The binder covers a patch of anterior gradient protein 3 where a helix bearing aromatic, aliphatic and charged side chains lies beside polar loops and a cluster of hydrophobic residues.

Target sequence: MYFPMIELTLVLLASSNLAMSVRKEIRAPQTLSRGWGDDISWVQTYEEGLYNAKKRNKPLMVIHHLEDCQYCQALKKVFAESDEAQTLAQEQFIMLNLMHETTDKNLSPDGQYVPRIMFIDPTLTVRADITGRYSNRRYTYEPQDLPLLIENMNKAIHLLQTEL

Starting antibody Fv: VH: QVQLVQSGAEVKKPGSSVKVSCKASGYTFTDHYISWVRQAPGQGLEWMGRILPSYGYANYAQKFQGRVTITADKSTSTAYMELSSLRSEDTAVYYCARSEYKSILPSGLLYWGQGTTVTVSS VL: QSVLTQPPSASGTPGQRVTISCSGSSSNIEFVSVNWYQQLPGTAPKLLIYDNKPASRGVPDRFSGSKSGTSASLAISGLQSEDEADYYCAAFDPLLSAWVFGGGIKLTVL

This is the structural model for those sequences.
Amino acid sequence: MYFPMIELTLVLLASSNLAMSVRKEIRAPQTLSRGWGDDISWVQTYEEGLYNAKKRNKPLMVIHHLEDCQYCQALKKVFAESDEAQTLAQEQFIMLNLMHETTDKNLSPDGQYVPRIMFIDPTLTVRADITGRYSNRRYTYEPQDLPLLIENMNKAIHLLQTEL
Amino acid sequence: QVQLVQSGAEVKKPGSSVKVSCKASGYTFTDHYISWVRQAPGQGLEWMGRILPSYGYANYAQKFQGRVTITADKSTSTAYMELSSLRSEDTAVYYCARSEYKSILPSGLLYWGQGTTVTVSS
Amino acid sequence: QSVLTQPPSASGTPGQRVTISCSGSSSNIEFVSVNWYQQLPGTAPKLLIYDNKPASRGVPDRFSGSKSGTSASLAISGLQSEDEADYYCAAFDPLLSAWVFGGGIKLTVL
Repeated sequence: MYFPMIELTLVLLASSNLAMSVRKEIRAPQTLSRGWGDDISWVQTYEEGLYNAKKRNKPLMVIHHLEDCQYCQALKKVFAESDEAQTLAQEQFIMLNLMHETTDKNLSPDGQYVPRIMFIDPTLTVRADITGRYSNRRYTYEPQDLPLLIENMNKAIHLLQTEL
Repeated sequence: QVQLVQSGAEVKKPGSSVKVSCKASGYTFTDHYISWVRQAPGQGLEWMGRILPSYGYANYAQKFQGRVTITADKSTSTAYMELSSLRSEDTAVYYCARSEYKSILPSGLLYWGQGTTVTVSS
Repeated sequence: QSVLTQPPSASGTPGQRVTISCSGSSSNIEFVSVNWYQQLPGTAPKLLIYDNKPASRGVPDRFSGSKSGTSASLAISGLQSEDEADYYCAAFDPLLSAWVFGGGIKLTVL
């Protein structure tokens, strides 16, 4: 009598397939990483990022980039190869990368350019006060600016402990 | 001043596809999401998906994933919704609507097209 | 089944105050602004309320919204015969990446 094994197998497969089809906010890290680090749990949308940042009391780091952007590719490489940046991202942040520019003034307060990295705190306040080194493109980083990006990631974390 | 004008009614057979257009005017077409919502006779509203025309970014409700394709033509300020493998239960009025944002979150669908009746019958 | 739950119907008499309820979850109603849409027969839905307030100057002040936790309400004070319509609550659910609607409530003015 083999019906019980067939039923169990079908139930397990159905449960697994259902879980995968319903998890819109959780996707395979490699598909969503777009080269920024495969071990990071990337959210898919800005709204998902905002929800998780508030619920988990973690800052949201939003990276806007383009596939054909040389500066984006160069920054991505050093970010993905930095154990320190990767560990911070994995443990302390809700992480989102969006492969397009944006006209949303909350995410592009000083114009449109990529790469662009913005931080949002768990109260859903965009931290436009956390800037890189370029006054005409305040939210971009070049590969040599990776130490500053790490410093700014730590600053975003410390704001949770001191202001919030 | 913001207007969304949709294509005319269609009668389709099961198994075929339908493509509904939504021509926008009175605003910068590329700066706003366009959503598609349908309503079967005597039934409620059902969100199907949206597109951001500036980059062709679309996402779909789970129910329609794999059957719906939403596109935009920036040169004509027109969004399109195509639904394939039609069944009788796809008989509905299909609306386009512009998504609004207040602060950093979506706030609603303020501007709607007039609706397009699609009838699927054998 | 609708992600948001509404009663199927409600009724009232002219001049009365009517409240219409909507139930959701922590990922939608509790997290985001709730919309209320009015739909007259044969027409597109009209956004009445977002973030508990009239969506435009054309929406009468007698329409208002409120929410508490995962529940939301639409209140109509001074009910009028032209308020007879279908009413839908809606919210964006970031976990579904989708707008979700209630099943609609038919308001009858007696």

Every structure and outcome here is computed, so statements about binding are predictions, not measurements. Binder residues carry H: for the heavy chain or L: for the light, and target residues have no prefix. Numbering is sequential along each chain. Each mutant is compared with the working design, the best so far.

## Mutant 1: L:L95D

What does an acid do in place of this CDR-L3 leucine? L:L95D is inferior by the score and is dropped. Neither it nor the starting design can be placed reliably on the target, so contacts cannot explain the difference.

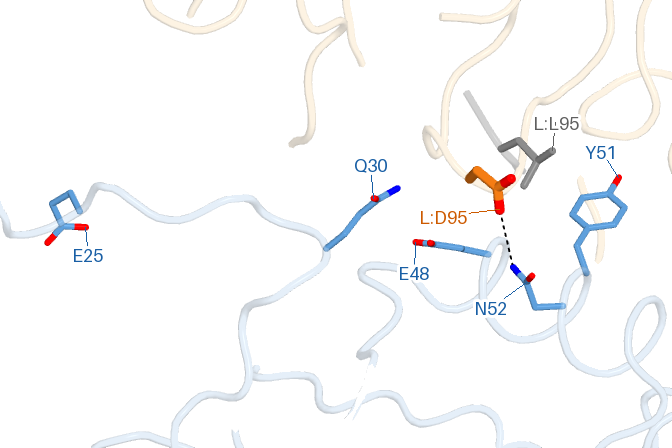
L:L95D with Glu48, Tyr51 and Asn52, showing the old side chain in gray, the new in orange and target residues in blue. Throughout, dashed lines are the polar contacts of just the one model drawn; some don't hold up in repeat predictions, and the text doesn't count them.

## Mutant 2: L:P94L

How does leucine compare with the proline next door? L:P94L is predicted to improve binding greatly and joins the working design. The binder now has a well-defined pose, with L:Leu94 against Glu47 and Tyr51 on the helix. Leucine probably offers more nonpolar surface, and removing proline may also free the loop's backbone.

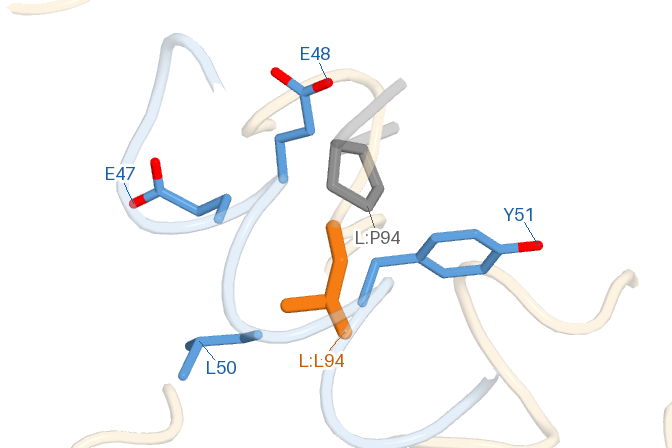
L:P94L with Glu47, Glu48, Leu50 and Tyr51.

## Mutant 3: H:I104L

Does it matter where this CDR-H3 side chain branches? H:I104L is inferior by the score, so isoleucine stays. H:Ile104 meets Tyr46, Leu50, Asn106, Ile120 and Val126, a largely hydrophobic pocket. Leucine trades Tyr46 for Leu124 as the binder shifts, which may give a poorer fit in this setting.

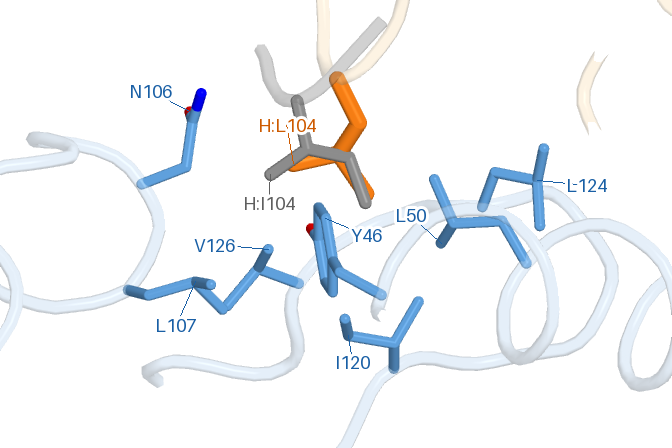
H:I104L among Tyr46, Leu50, Asn106, Ile120, Leu124 and Val126.

## Mutant 4: L:L95I

What about the opposite exchange in CDR-L3? L:L95I is predicted to impair binding severely and is set aside. Both side chains touch Tyr51, but the pose changes. Isoleucine branches closer to the backbone and may need a different loop position to reach the ring.

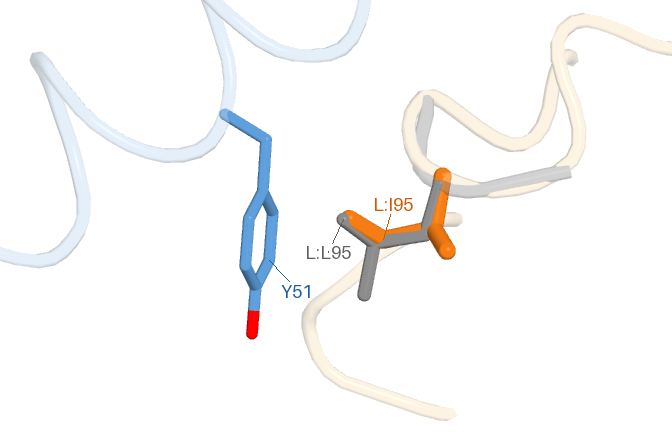
L:L95I beside Tyr51, with the old binder laid onto the new pose.

## Mutant 5: L:F31Q

What follows when an amide replaces a ring in CDR-L1? By the score, L:F31Q is far inferior, and phenylalanine stays. L:Phe31 lies against Tyr51, Lys54 and Lys55, whereas the mutant has no dependable placement. Glutamine probably cannot match the broad nonpolar face that suits a tyrosine ring and the carbon chains of lysines.

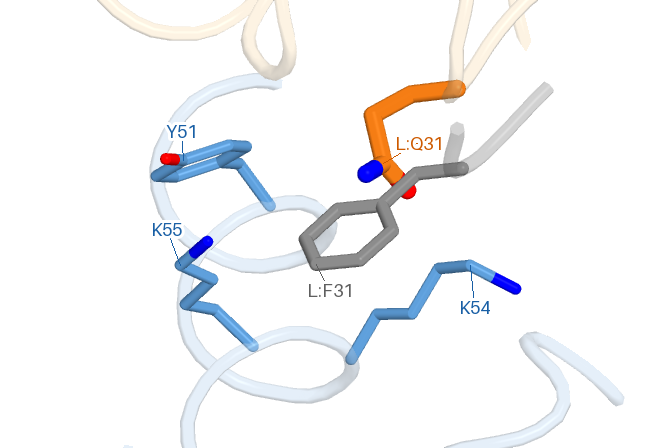
L:F31Q with Tyr51, Lys54 and Lys55.

## Mutant 6: L:A55S

What does an added hydroxyl do in CDR-L2? L:A55S leaves the score essentially unchanged and is not carried forward. Although the binder moves, neither alanine nor serine keeps a consistent contact with the target, which fits the neutral result.

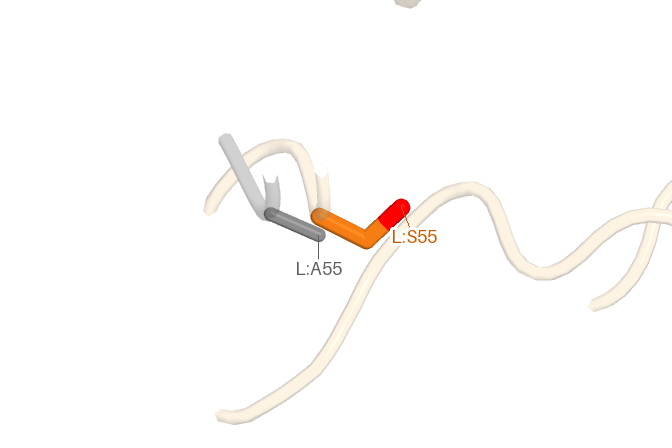
L:A55S, with no target residue close enough to draw.

## Mutant 7: H:S103G

What comes of removing a side chain in CDR-H3? H:S103G is superior by the score and enters the working design. Serine and glycine both hydrogen-bond to Asn106 through their backbone, so that bond needs no hydroxyl. The pose adjusts, and glycine's small size or flexibility may let the loop settle more comfortably.

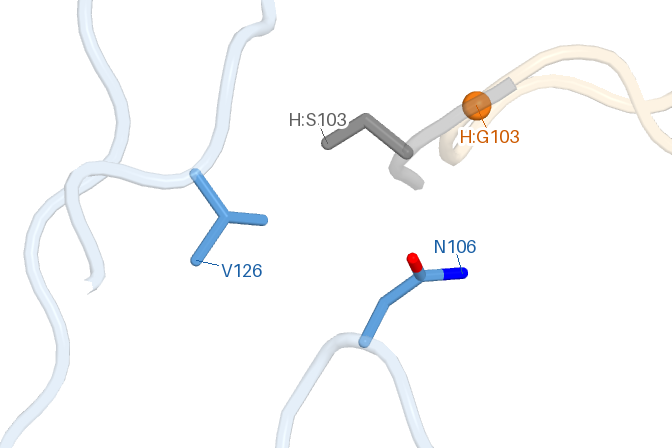
H:S103G with Asn106 and Val126.

## Mutant 8: H:G103L

How does leucine fare at the same position? H:G103L is predicted to impair binding sharply, so glycine remains. Where H:Gly103 bonds to Asn106, the mutant cannot be positioned with any certainty. Together with the serine comparison, this suggests that the loop needs compactness or backbone freedom here.

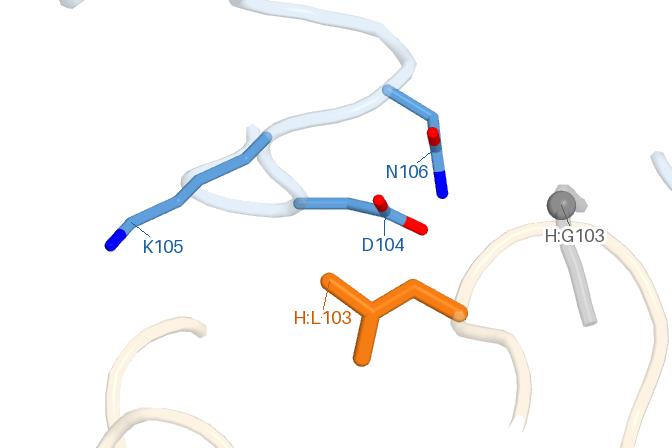
H:G103L laid onto the earlier design's pose, near Asp104, Lys105 and Asn106.

## Mutant 9: L:F31E

What does a negative charge do in CDR-L1? L:F31E is far inferior by the score and is discarded. Glutamate might seem a natural partner for Lys54 and Lys55, yet without the ring resting on them and on Tyr51, the pose becomes uncertain. As with glutamine, lost nonpolar contact is the likely cost.

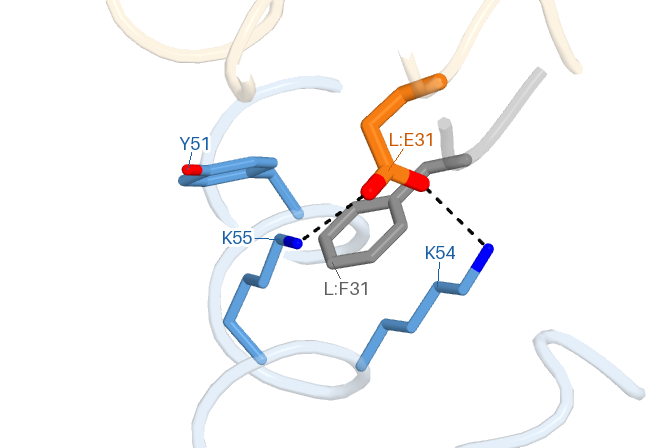
L:F31E with Tyr51, Lys54 and Lys55.

## Mutant 10: L:L95I

How does this replacement behave with H:Gly103 present? L:L95I is again predicted to impair binding, plainly this time rather than severely, and leucine is retained. Both residues still reach Tyr51, so contacts alone do not explain the loss. The two comparisons point to a preference for leucine's shape.

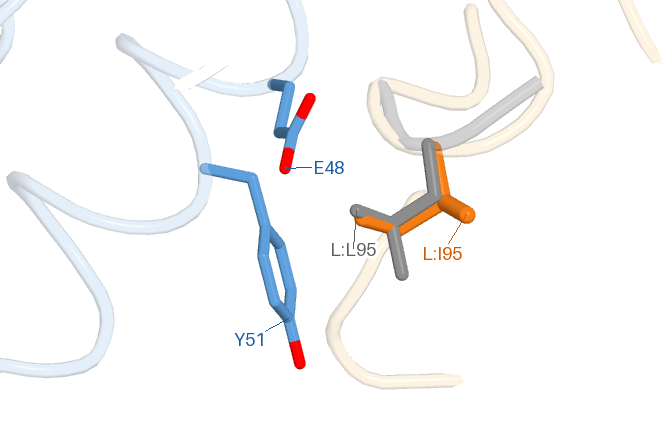
L:L95I with Glu48 and Tyr51.

## Mutant 11: H:L105I

What happens when a CDR-H3 leucine becomes its isomer? H:L105I proves far inferior by the score and is not kept. H:Leu105 makes a hydrophobic contact with Leu124, while the mutant finds no convincing position. Since size and hydrophobicity hardly change, branching near the backbone is a plausible cause.

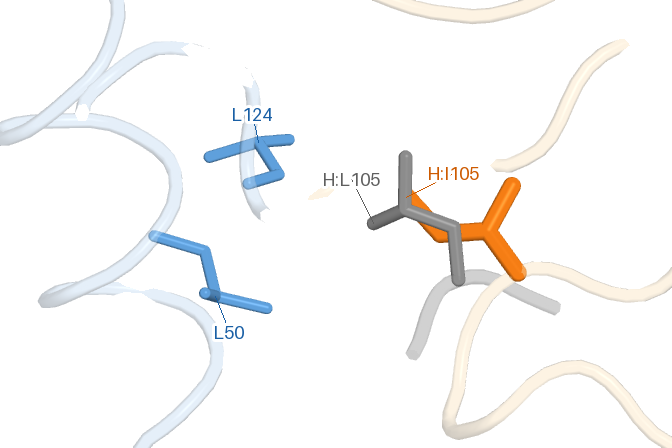
H:L105I with Leu50 and Leu124.

## Mutant 12: H:L105D

And what does aspartate do there? H:L105D is predicted to impair binding greatly, leaving the working design as it is. Again the placement is unreliable. A short, charged side chain is probably a poor partner for Leu124, because burying it means shedding water with little in return.

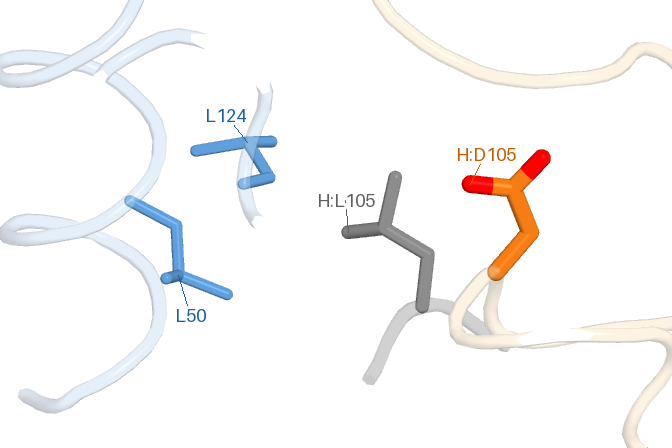
H:L105D laid onto the earlier design's pose, near Leu50 and Leu124.

## Mutant 13: H:I104Y

How does an aromatic residue fare one position earlier? The score rates H:I104Y far inferior, and it is dropped. H:Ile104 now nestles among Leu50, Asn106, Ile120, Leu124 and Val126, but tyrosine yields no trustworthy pose. Its long, rigid side chain and polar tip may be more than the pocket accommodates.

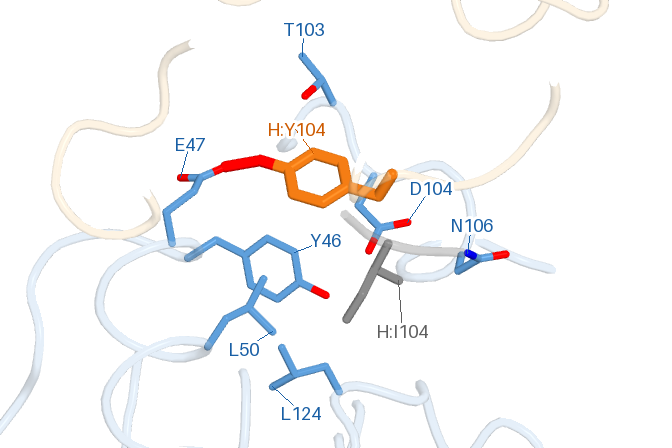
H:I104Y with Tyr46, Leu50, Asn106 and Leu124.

## Mutant 14: H:I104L

What does leucine do here with glycine as its neighbor? H:I104L is now predicted to improve binding and joins the working design. Leucine touches the same pocket residues as isoleucine. Elsewhere, L:Leu94 gains a backbone-to-backbone hydrogen bond with Glu48, while H:Gly103 loses its bond to Asn106.

Only H:S103G separates this mutant from mutant 3, so the replacement's effect depends on its neighbor. Glycine may give the loop the freedom to seat leucine well.

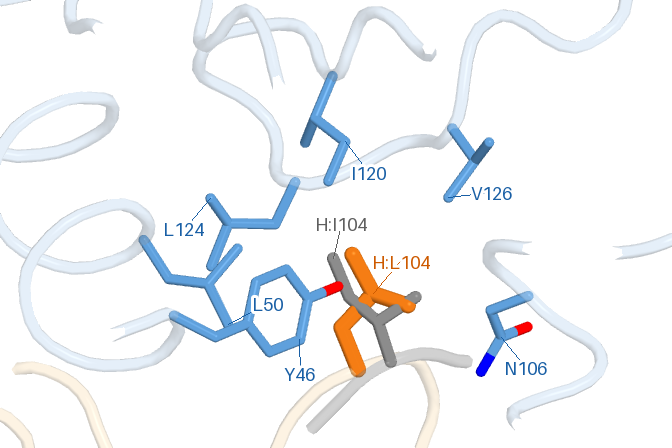
H:I104L with Leu50, Asn106, Ile120, Leu124 and Val126.

## Mutant 15: H:L52Y

What does a larger side chain do in CDR-H2? H:L52Y is about level by the score and is not adopted. Leucine and tyrosine both only graze Thr103. H:Tyr55 loses its hydrogen bond to His100, with no evident net cost.

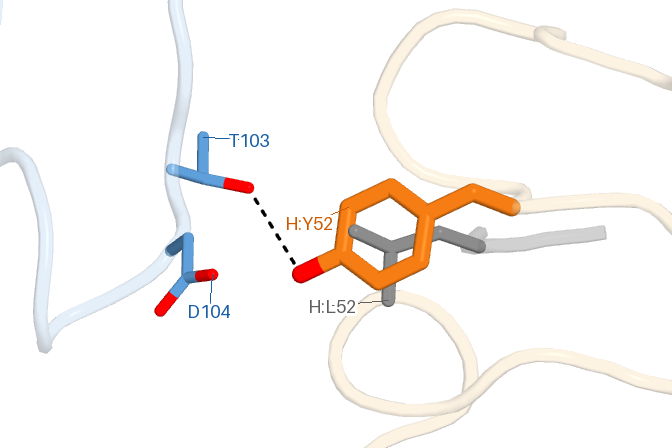
H:L52Y near Thr103 and Asp104.

## Mutant 16: H:S54L

What if a nearby serine turns nonpolar? H:S54L is inferior by the score, so serine stays. Leucine still touches Thr103 but cannot form serine's hydrogen bond to it, which probably contributes to the loss. H:Tyr55 also leaves His100, instead touching Thr102 and hydrogen-bonding to Gln112.

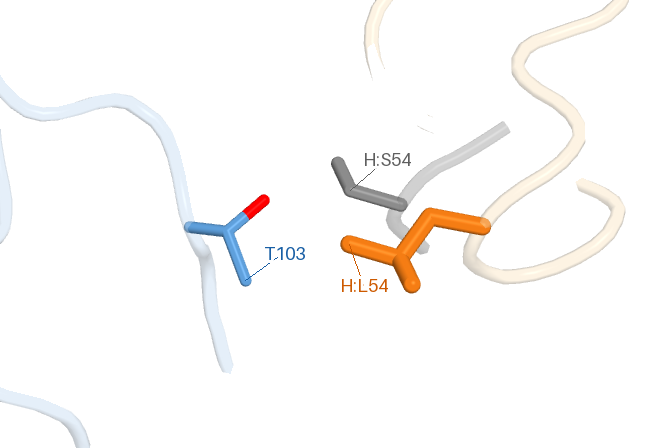
H:S54L beside Thr103.

## The best design

Mutant 14 ranks highest, combining L:P94L, H:S103G and H:I104L. It is far superior to the start by the score, and its interface is predicted with confidence.

Its sequence: VH: QVQLVQSGAEVKKPGSSVKVSCKASGYTFTDHYISWVRQAPGQGLEWMGRILPSYGYANYAQKFQGRVTITADKSTSTAYMELSSLRSEDTAVYYCARSEYKGLLPSGLLYWGQGTTVTVSS VL: QSVLTQPPSASGTPGQRVTISCSGSSSNIEFVSVNWYQQLPGTAPKLLIYDNKPASRGVPDRFSGSKSGTSASLAISGLQSEDEADYYCAAFDLLLSAWVFGGGIKLTVL

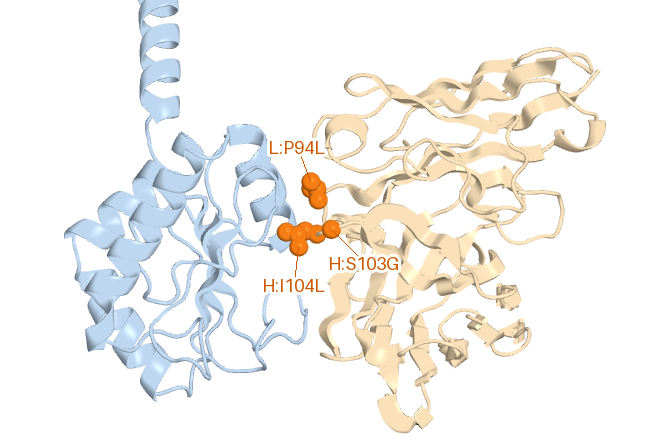
The whole complex, with the target pale blue, the binder pale orange and side chains that differ from the start as orange spheres.

## What this target wants

On the helix, the predictions favor nonpolar side chains around Tyr51: the ring of L:Phe31, plus L:Leu94 and L:Leu95. Contacts untested by replacement surround them. H:Arg50 forms a salt bridge with Glu47, L:Phe92 rests against that glutamate, L:Ser97 hydrogen-bonds to Thr45 and Glu47, and L:Ser26 hydrogen-bonds to Tyr51.

At the hydrophobic cluster, they favor H:Leu105 against Leu124 and an aliphatic residue in the pocket, preferably H:Leu104 when H:Gly103 precedes it. Along the polar loop, they favor the small hydrogen-bonding H:Ser54 at Thr103, with H:Tyr55 reaching His100 and the backbone of Glu101.

The predictions argue against polar replacements for L:Phe31, aspartate or isoleucine at L:95 and H:105, proline at L:94, tyrosine at H:104, and leucine's bulk at H:103 or H:54. Shape appears to matter alongside hydrophobicity, so even leucine and isoleucine should be compared within the loop that will carry them.